Designing a minibinder against a GFA family protein from Myxococcia

An aspartate stands out at this site on the target, a GFA family protein from Myxococcia. It sits in a loop between two strands, offering both a charged side chain and backbone groups that can form hydrogen bonds.

Target sequence: MTMLSGGCLCGGIRYALHAPIEGMDHCHCSMCRKAHGAAFATYGRVARSGHQLDDDEGLLERYRSSDAVTRSFCRRCGANLLFEHAAMPDAVFVPIGSLDGDPGLRPEAHIFVGSKAVWYDLQDALPRHDAYPPGLAD

Starting minibinder, 67 residues: GEPRPYNPDNPEAERFDVAFLRSFMAQGYVFPGATEEDKAELRRMLDSGASAAENYAFIREMYAKRQ

Predicted starting complex, target first:
């Protein structure tokens, strides 16, 4: 069993992943950009049952950024630690940058690139999906 | 109070929430334990232009009911 660990900038919140990361994407939506102060946010999806968060100091704060999404962060240092989506209650999304080390997999795509920051140019060959990614032709 | 969107009139949040859901439904996923009737109703809601608030209220309600 491979355990990954991570935490916030100040060390007050720690987490361990007891389940594999099931995919990894760069999200360019404007909420992700604002939440992280970055050109995009890189998330990995993990089964909620495998996500163990330790917050003995009571530092975790929650913000509902949209009807679907709640973001959890350390109220002391500001680090984002968790993204939760209402349609996927059995999963959590971990900002990959908050991991202590290399998760062993790599980003698979850029999503919501229609909202990409105008000041950032994509430099890789990963698949790119618009803000309204096409589903199956319906 | 309870968490709510940074800007309740923010069309980007609305577009993100609807697009995310539409993509998952196109892949056959809506929420754990959804019945075929749940999926059909959510499809109808999306096709008729229901708001993100309406779609996710339905999802939360039905997920809780199916537990």
């Amino acid at each position: 069993m491979t355990m990954l660990s991570g935490g916030c900038l100040c060390g007050g919140i720690r987490y361990a992943l007891h389940a594999p990361i099931e995919g990894m994407d760069h999200c360019h939506c404007s909420m992700c950009r604002k939440a992280h102060g970055a050109a995009f946010a890189t998330y990995g999806r993990v089964a909620r049952s495998g996500h163990q968060l330790d917050d003995d100091e009571g530092l975790l704060e929650r913000y509902r950024s949209s009807d679907a999404v709640t973001r959890s962060f350390c109220r002391r240092c500001g680090a984002n630690l968790l993204f939760e989506h209402a349609a996927m209650p059995d999963a959590v999304f971990v900002p990959i940058g908050s991991l202590d080390g290399d998760p062993g997999l790599r980003p698979e795509a850029h999503i919501f690139v229609g909202s990409k920051a105008v000041w950032y140019d994509l430099q890789d060959a990963l698949p790119r999906h618009d803000a309204y990614p096409p589903g199956l032709a319906d | 109070g309870e968490p709510r969107p940074y800007n309740p009139d923010n069309p980007e949040a609305e577009r993100f929430d609807v697009a995310f859901l539409r993509s998952f439904m196109a892949q056959g996923y809506v929420f754990p334990g959804a019945t075929e009737e749940d999926k059909a109703e959510l499809r109808r809601m999306l096709d008729s232009g229901a708001s993100a608030a309406e779609n996710y209220a339905f999802i939360r309600e039905m997920y809780a009911k199916r537990q």

All structures and effects on binding described here are calculated, and none is measured.

The aspartate is target Asp67, and the starting binder approaches it with Asp17 on helix 1 and Arg60 on helix 3. Helix 1 also meets target Met31, Met88 and Phe112, while helix 3 extends toward target Pro89 and Asp90. Every change is made in the binder, and each mutant is compared with the parent, the best design up to that point.

1. Problem: What happens with R15E, A19L and A26V in helix 1, plus A53P in helix 3? Solution: Predicted affinity falls sharply. In the parent, binder Ala26 rests against target Leu136, while the other changed positions make little or no contact. The mutant cannot be placed reliably on the target. Proline may disturb helix 3, but its effect is not isolated.

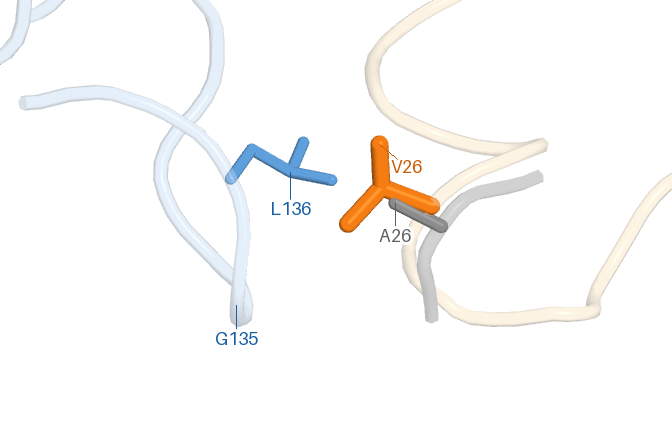
Binder A26V near target Gly135 and Leu136, with the old side chain gray, the new one orange and target residues blue, as in all close-ups. Only one of the repeated predictions is pictured each time, with dashes for its possible hydrogen bonds; the discussion ignores those that don't recur across predictions.

2. Problem: How does the binder fare with P3I in the N-terminal loop, F16W in helix 1, and I59G and Y63R in helix 3? Solution: The calculation strongly disfavors this mutant and finds no dependable binding mode. In the parent, Phe16 lies against target Cys29, Met31 and Phe112, and binder Tyr63 hydrogen-bonds to target Asp90. Tryptophan could crowd its site and glycine could loosen the helix, though neither can be singled out.

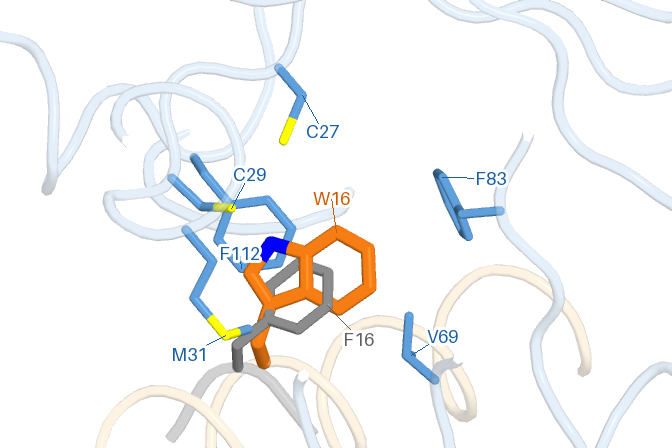
Binder F16W among target Cys29, Met31, Phe83 and Phe112.

3. Problem: What do two glutamates in helix 3, A53E and Y63E, do? Solution: They are predicted to be very damaging, and the mutant's position is uncertain. In the parent, binder Ala53 grazes target Asp67, and binder Tyr63 meets target Pro89 and Asp90. Each change would put a negative charge near an aspartate, so repulsion is a plausible cause.

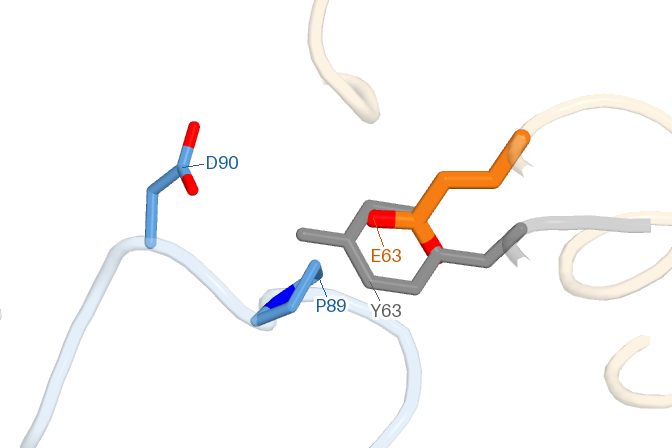
Binder Y63E beside target Pro89 and Asp90.

4. Problem: What follows from E14Y in helix 1 with S48A in helix 2? Solution: The mutant is a much poorer predicted binder, with no trustworthy model of its complex. Binder Glu14 sits near the like charge of target Asp67, so replacing it might seem helpful, and binder Ser48 has no consistent target contact. The contacts do not explain this result.

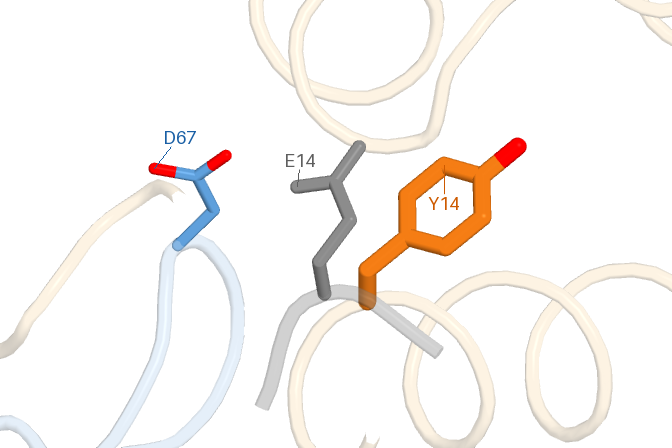
Binder E14Y beside target Asp67.

5. Problem: How do P3A, F16L, F20Y and Y63H act together? Solution: Predicted affinity decreases greatly. All four alter residues that touch the target in the parent, including Pro3 against target Arg64 and Phe20 against target His85 and Met88. Shrinking some side chains and adding a hydroxyl to another may weaken the packing, but the mutant's placement is too uncertain to tell.

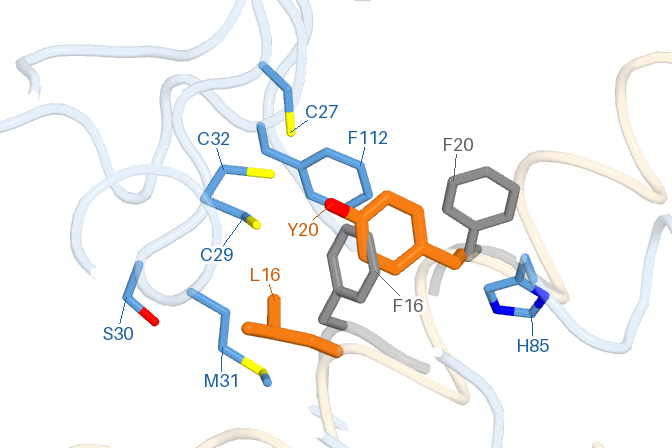
Binder F20Y and F16L near target Cys29, Met31, His85 and Phe112.

6. Problem: What does F16E in helix 1 do alone? Solution: Predicted affinity rises, and this mutant becomes the parent. Glu16 gives up target Met31 but still touches Cys29 and Phe112, and it adds hydrogen bonds to target Ser115 and to the backbone and side chain of Ser30. That serine begins a helix, where free backbone NH groups often welcome a carboxylate, which probably explains the gain. Elsewhere, binder Tyr63 trades its hydrogen bond to target Asp90 for one to the Ala87 backbone.

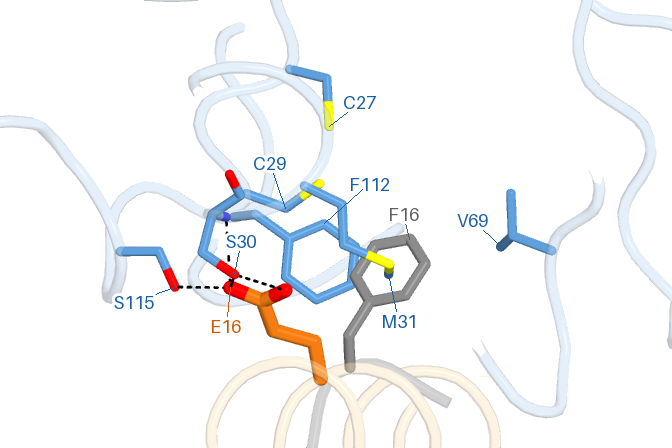
Binder F16E among target Cys29, Ser30, Phe112 and Ser115.

7. Problem: What comes of E12W in helix 1 and A53I in helix 3? Solution: The pair is strongly disfavored by the calculation. Trp12 keeps the contact with target Ser30 and reaches Lys34, while Ile53 presses on target Asp67 and hydrogen-bonds to it through the binder backbone. Binder Tyr63, however, lets go of target Ala87. The added bulk may shift the helices at a cost that outweighs the new contacts.

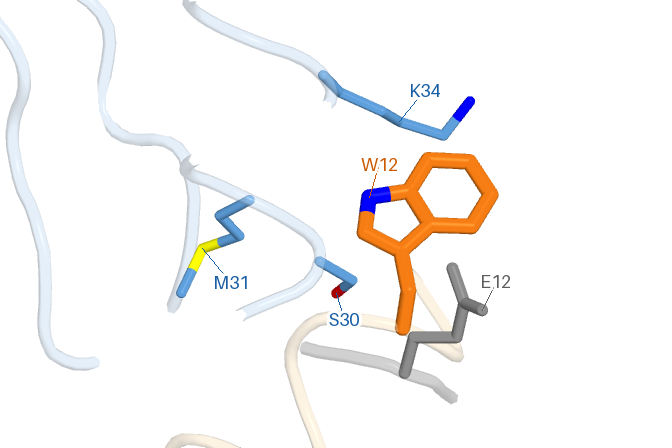
Binder E12W near target Ser30, Met31 and Lys34.

8. Problem: How does a mutant with Y6F, E16T, F20N and Y56I compare? Solution: It is a poorer predicted binder. Phe6 gains contact along target Arg64 to Asp67, but Thr16 lacks the glutamate's hydrogen bonds to target Ser30 and Ser115, although binder Glu12 takes them over. Asn20 loses target Tyr132, and Ile56 exchanges target Asp67 and His85 for Ala86 and Ala87. Removing both aromatic rings may contribute to the decline.

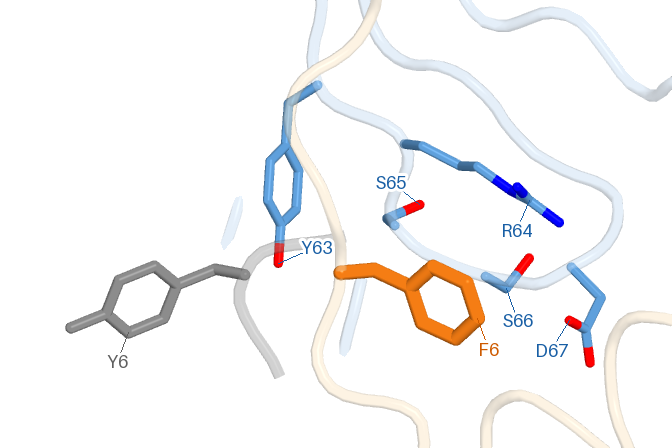
Binder Y6F along target Tyr63 to Asp67.

9. Problem: What is the effect of P5D in the N-terminal loop with R60Y in helix 3? Solution: Predicted affinity falls steeply. Tyr60 preserves the arginine's hydrogen bond to the backbone of target Asp67 and its contact with Ala86. Asp5 only brushes target Arg64, and binder Pro3 comes away from target Tyr63 and Arg64. Losing a rigid proline may unsettle the loop, though either change could be responsible.

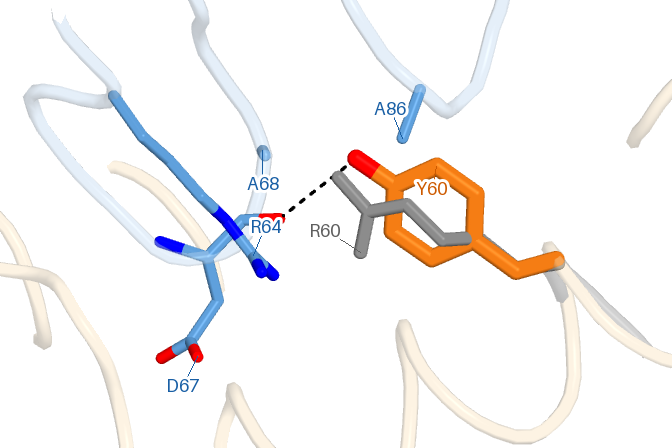
Binder R60Y near target Arg64, Asp67 and Ala86.

10. Problem: What does R60N do by itself? Solution: It is predicted to be highly damaging. The change removes a positive charge near target Arg64, but Asn60 loses the hydrogen bond to the backbone of target Asp67 and scarcely reaches Ala86. Binder Tyr63 also parts from target Ala87. Asparagine is probably too short, although the preceding mutant suggests that reach alone is no guarantee.

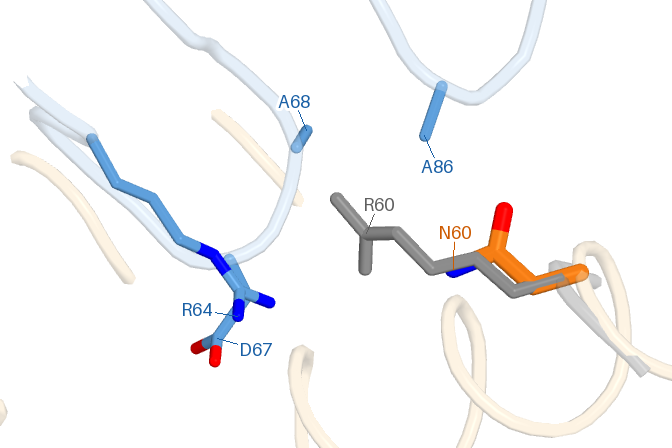
Binder R60N near target Arg64, Asp67 and Ala86.

11. Problem: How do the aromatic changes Y6F, R15Y, Y56F and R60W fare? Solution: Predicted affinity decreases markedly. Phe6 and Phe56 both lie against the target, but Tyr15 loses the hydrogen bond to target Ser115, and Trp60 loses the one to the backbone of target Asp67. The new nonpolar contacts may not repay the loss of the arginines.

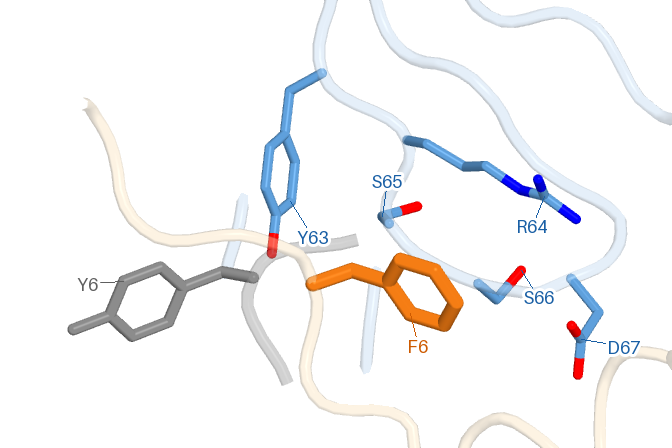
Binder Y6F beside target Arg64, Ser65 and Ser66.

12. Problem: What results from Y6Q in the N-terminal loop and M25L in helix 1? Solution: The pair is predicted to be advantageous, and both changes pass into the parent. Where Tyr6 only skims the target, Gln6 pairs backbone to backbone with target Arg64, touches Ser66 and hydrogen-bonds to Asp67. Its neutral amide is a natural donor for a carboxylate. Neither Met25 nor Leu25 makes lasting target contact, so Y6Q is the likelier cause, though it is not tested alone.

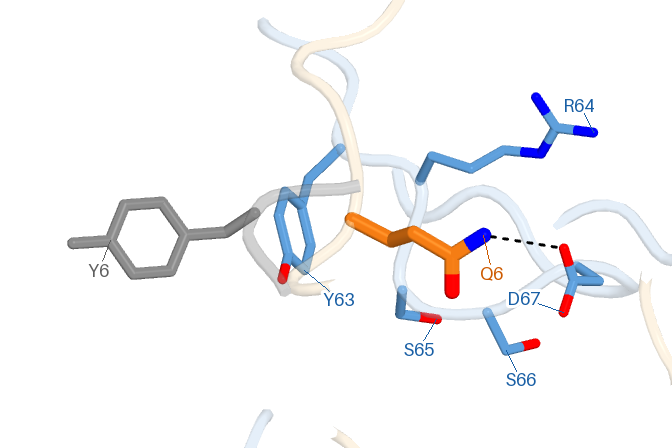
Binder Y6Q beside target Arg64, Ser66 and Asp67.

13. Problem: What happens when the loop changes R4L and N7P join F24E and Y63D? Solution: The mutant is a far poorer predicted binder and has no reliable placement. In the parent, Arg4 forms a salt bridge with target Glu61 and backbone hydrogen bonds with target Arg62 and Arg64. Leucine cannot make that salt bridge. Glu24 would also bring charge to nonpolar target Ala87 and Met88, and binder Asp63 would approach target Asp90, so several causes are possible.

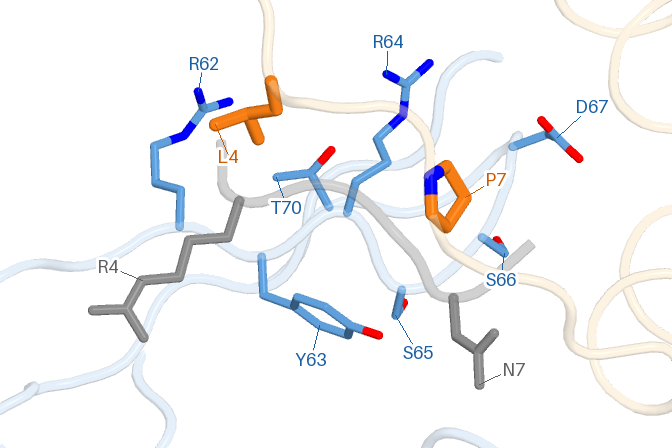
Binder R4L and N7P, overlaid on the parent's pose, along target Arg62 to Asp67 and Thr70.

14. Problem: How does the single change A13W in helix 1 perform? Solution: The calculation disfavors it heavily. Trp13 retains the alanine's contact with target Met31, adds Lys34 and hydrogen-bonds to Ser30. Meanwhile, binder Gln6 loses its packing against target Arg64 and its hydrogen bond to Asp67. The large ring seems to gain local contacts by disturbing the fit nearby.

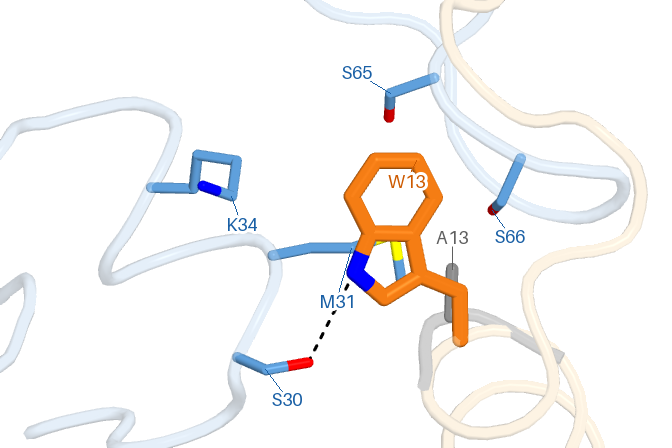
Binder A13W among target Ser30, Met31, Lys34 and Ser66.

15. Problem: What do P5N, E12K, I59L and R60Y do in combination? Solution: Predicted affinity falls far below the parent's, and no convincing complex emerges. In the parent, Pro5 and Ile59 make only glancing contact, Glu12 touches target Ser30, and Arg60 bonds to the backbone of target Asp67. As in mutant 9, Pro5 and Arg60 are replaced together, so their effects cannot be separated.

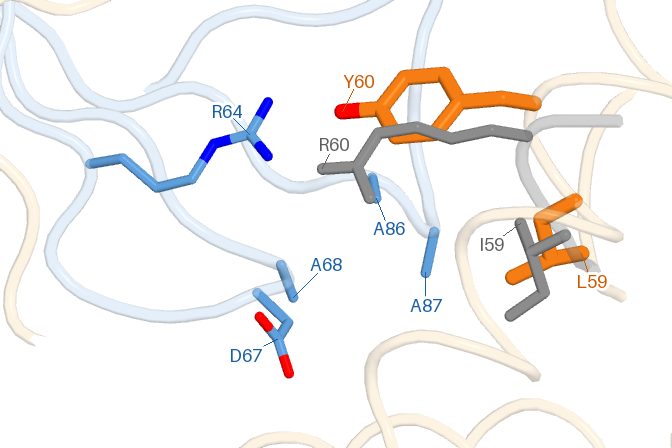
Binder R60Y and I59L near target Asp67, Ala86 and Ala87.

16. Problem: What if Q6Y restores the starting tyrosine, alongside Q27I, I59Q and Y63D? Solution: The set is predicted to be severely damaging, leaving the binding mode unresolved. It removes the Gln6 amide that serves target Asp67, alters binder Gln27 beside target Pro133, and again puts an acid near target Asp90. Any of these could contribute.

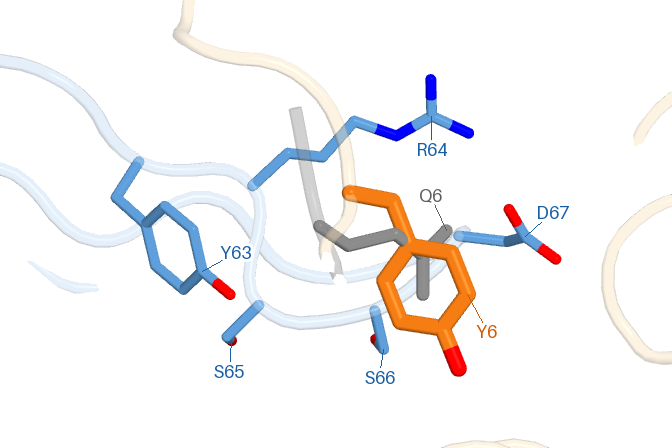
Binder Q6Y beside target Arg64, Ser66 and Asp67.

17. Problem: How do P3F and Q6F in the loop behave with E12K and I59E in the helices? Solution: Predicted affinity decreases sharply, and the mutant's contacts cannot be assigned. In the parent, Pro3 nestles against target Arg62, Tyr63 and Thr70. Phenylalanine may fit poorly there, and at binder position 6 its side chain cannot hydrogen-bond to target Asp67. The altered charges may matter too.

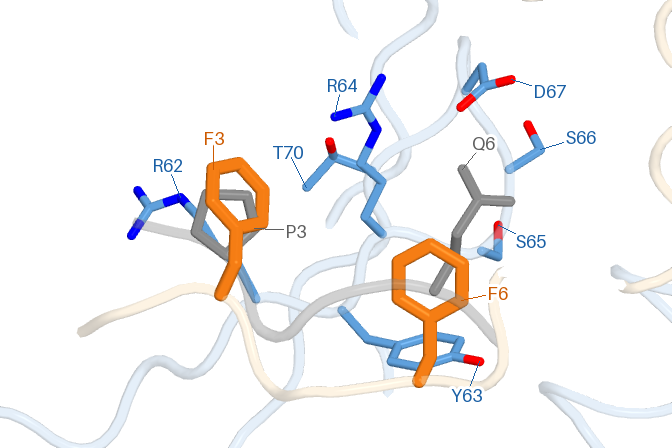
Binder Q6F and P3F along target Arg62 to Asp67 and Thr70.

18. Problem: What is the result of V18M in helix 1, V30Y in the following loop, and Y56F and M62Q in helix 3? Solution: Predicted affinity increases, and all four changes are kept. Phe56 stays against target Asp67, Ala68 and His85 but leaves Ala86, so the tyrosine hydroxyl appears dispensable. Binder position 30 still only grazes target Ala87, and positions 18 and 62 have no persistent target contact. The contacts do not account for the gain.

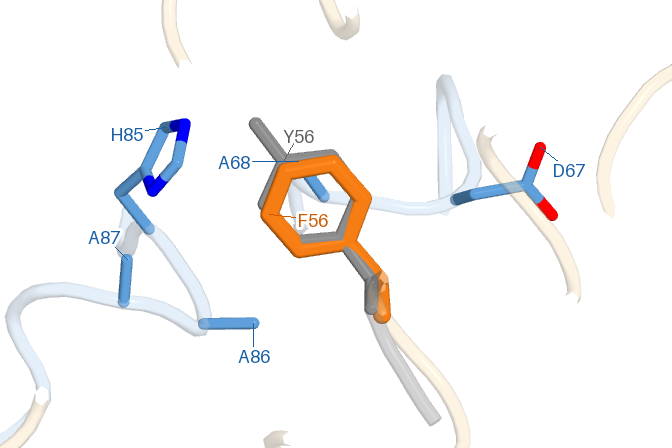
Binder Y56F among target Asp67, Ala68, His85 and Ala86.

Mutant 18 is the best design overall and a far better predicted binder than the start, with a confidently modelled interface. It carries Y6Q, F16E, V18M, M25L, V30Y, Y56F and M62Q.

Final sequence: GEPRPQNPDNPEAEREDMAFLRSFLAQGYYFPGATEEDKAELRRMLDSGASAAENFAFIREQYAKRQ

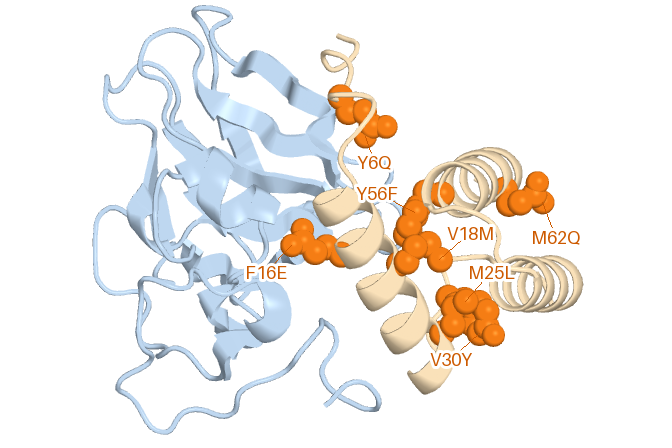
The whole final complex, with the target pale blue, the binder pale orange and side chains that differ from the start as orange spheres.

The predictions favor well-placed polar groups around a patch of aromatic packing. The clearest preference is for glutamate at binder position 16, facing target Ser30 and Ser115. Around target Asp67, the favored design uses Gln6 to meet the side chain, and Asp17 and the long Arg60 to meet the backbone. Its N-terminal loop runs along the target strand, with Pro3 supplying packing and Arg4 and Gln6 supplying backbone hydrogen bonds.

Binder Phe20, Phe24 and Phe56 together cover target His85, Ala87, Met88 and Pro133, and binder Tyr63 rests on target Pro89. The predictions favor keeping these rings, although that evidence comes only from combined changes.

The calculations argue against tryptophan in place of the binder's small Ala13, and against shortening Arg60 to asparagine. Less directly, they disfavor an acid at binder position 63, near target Asp90. Extra contact from a bulkier side chain is a poor guide to predicted affinity here, especially when existing hydrogen bonds are lost in exchange.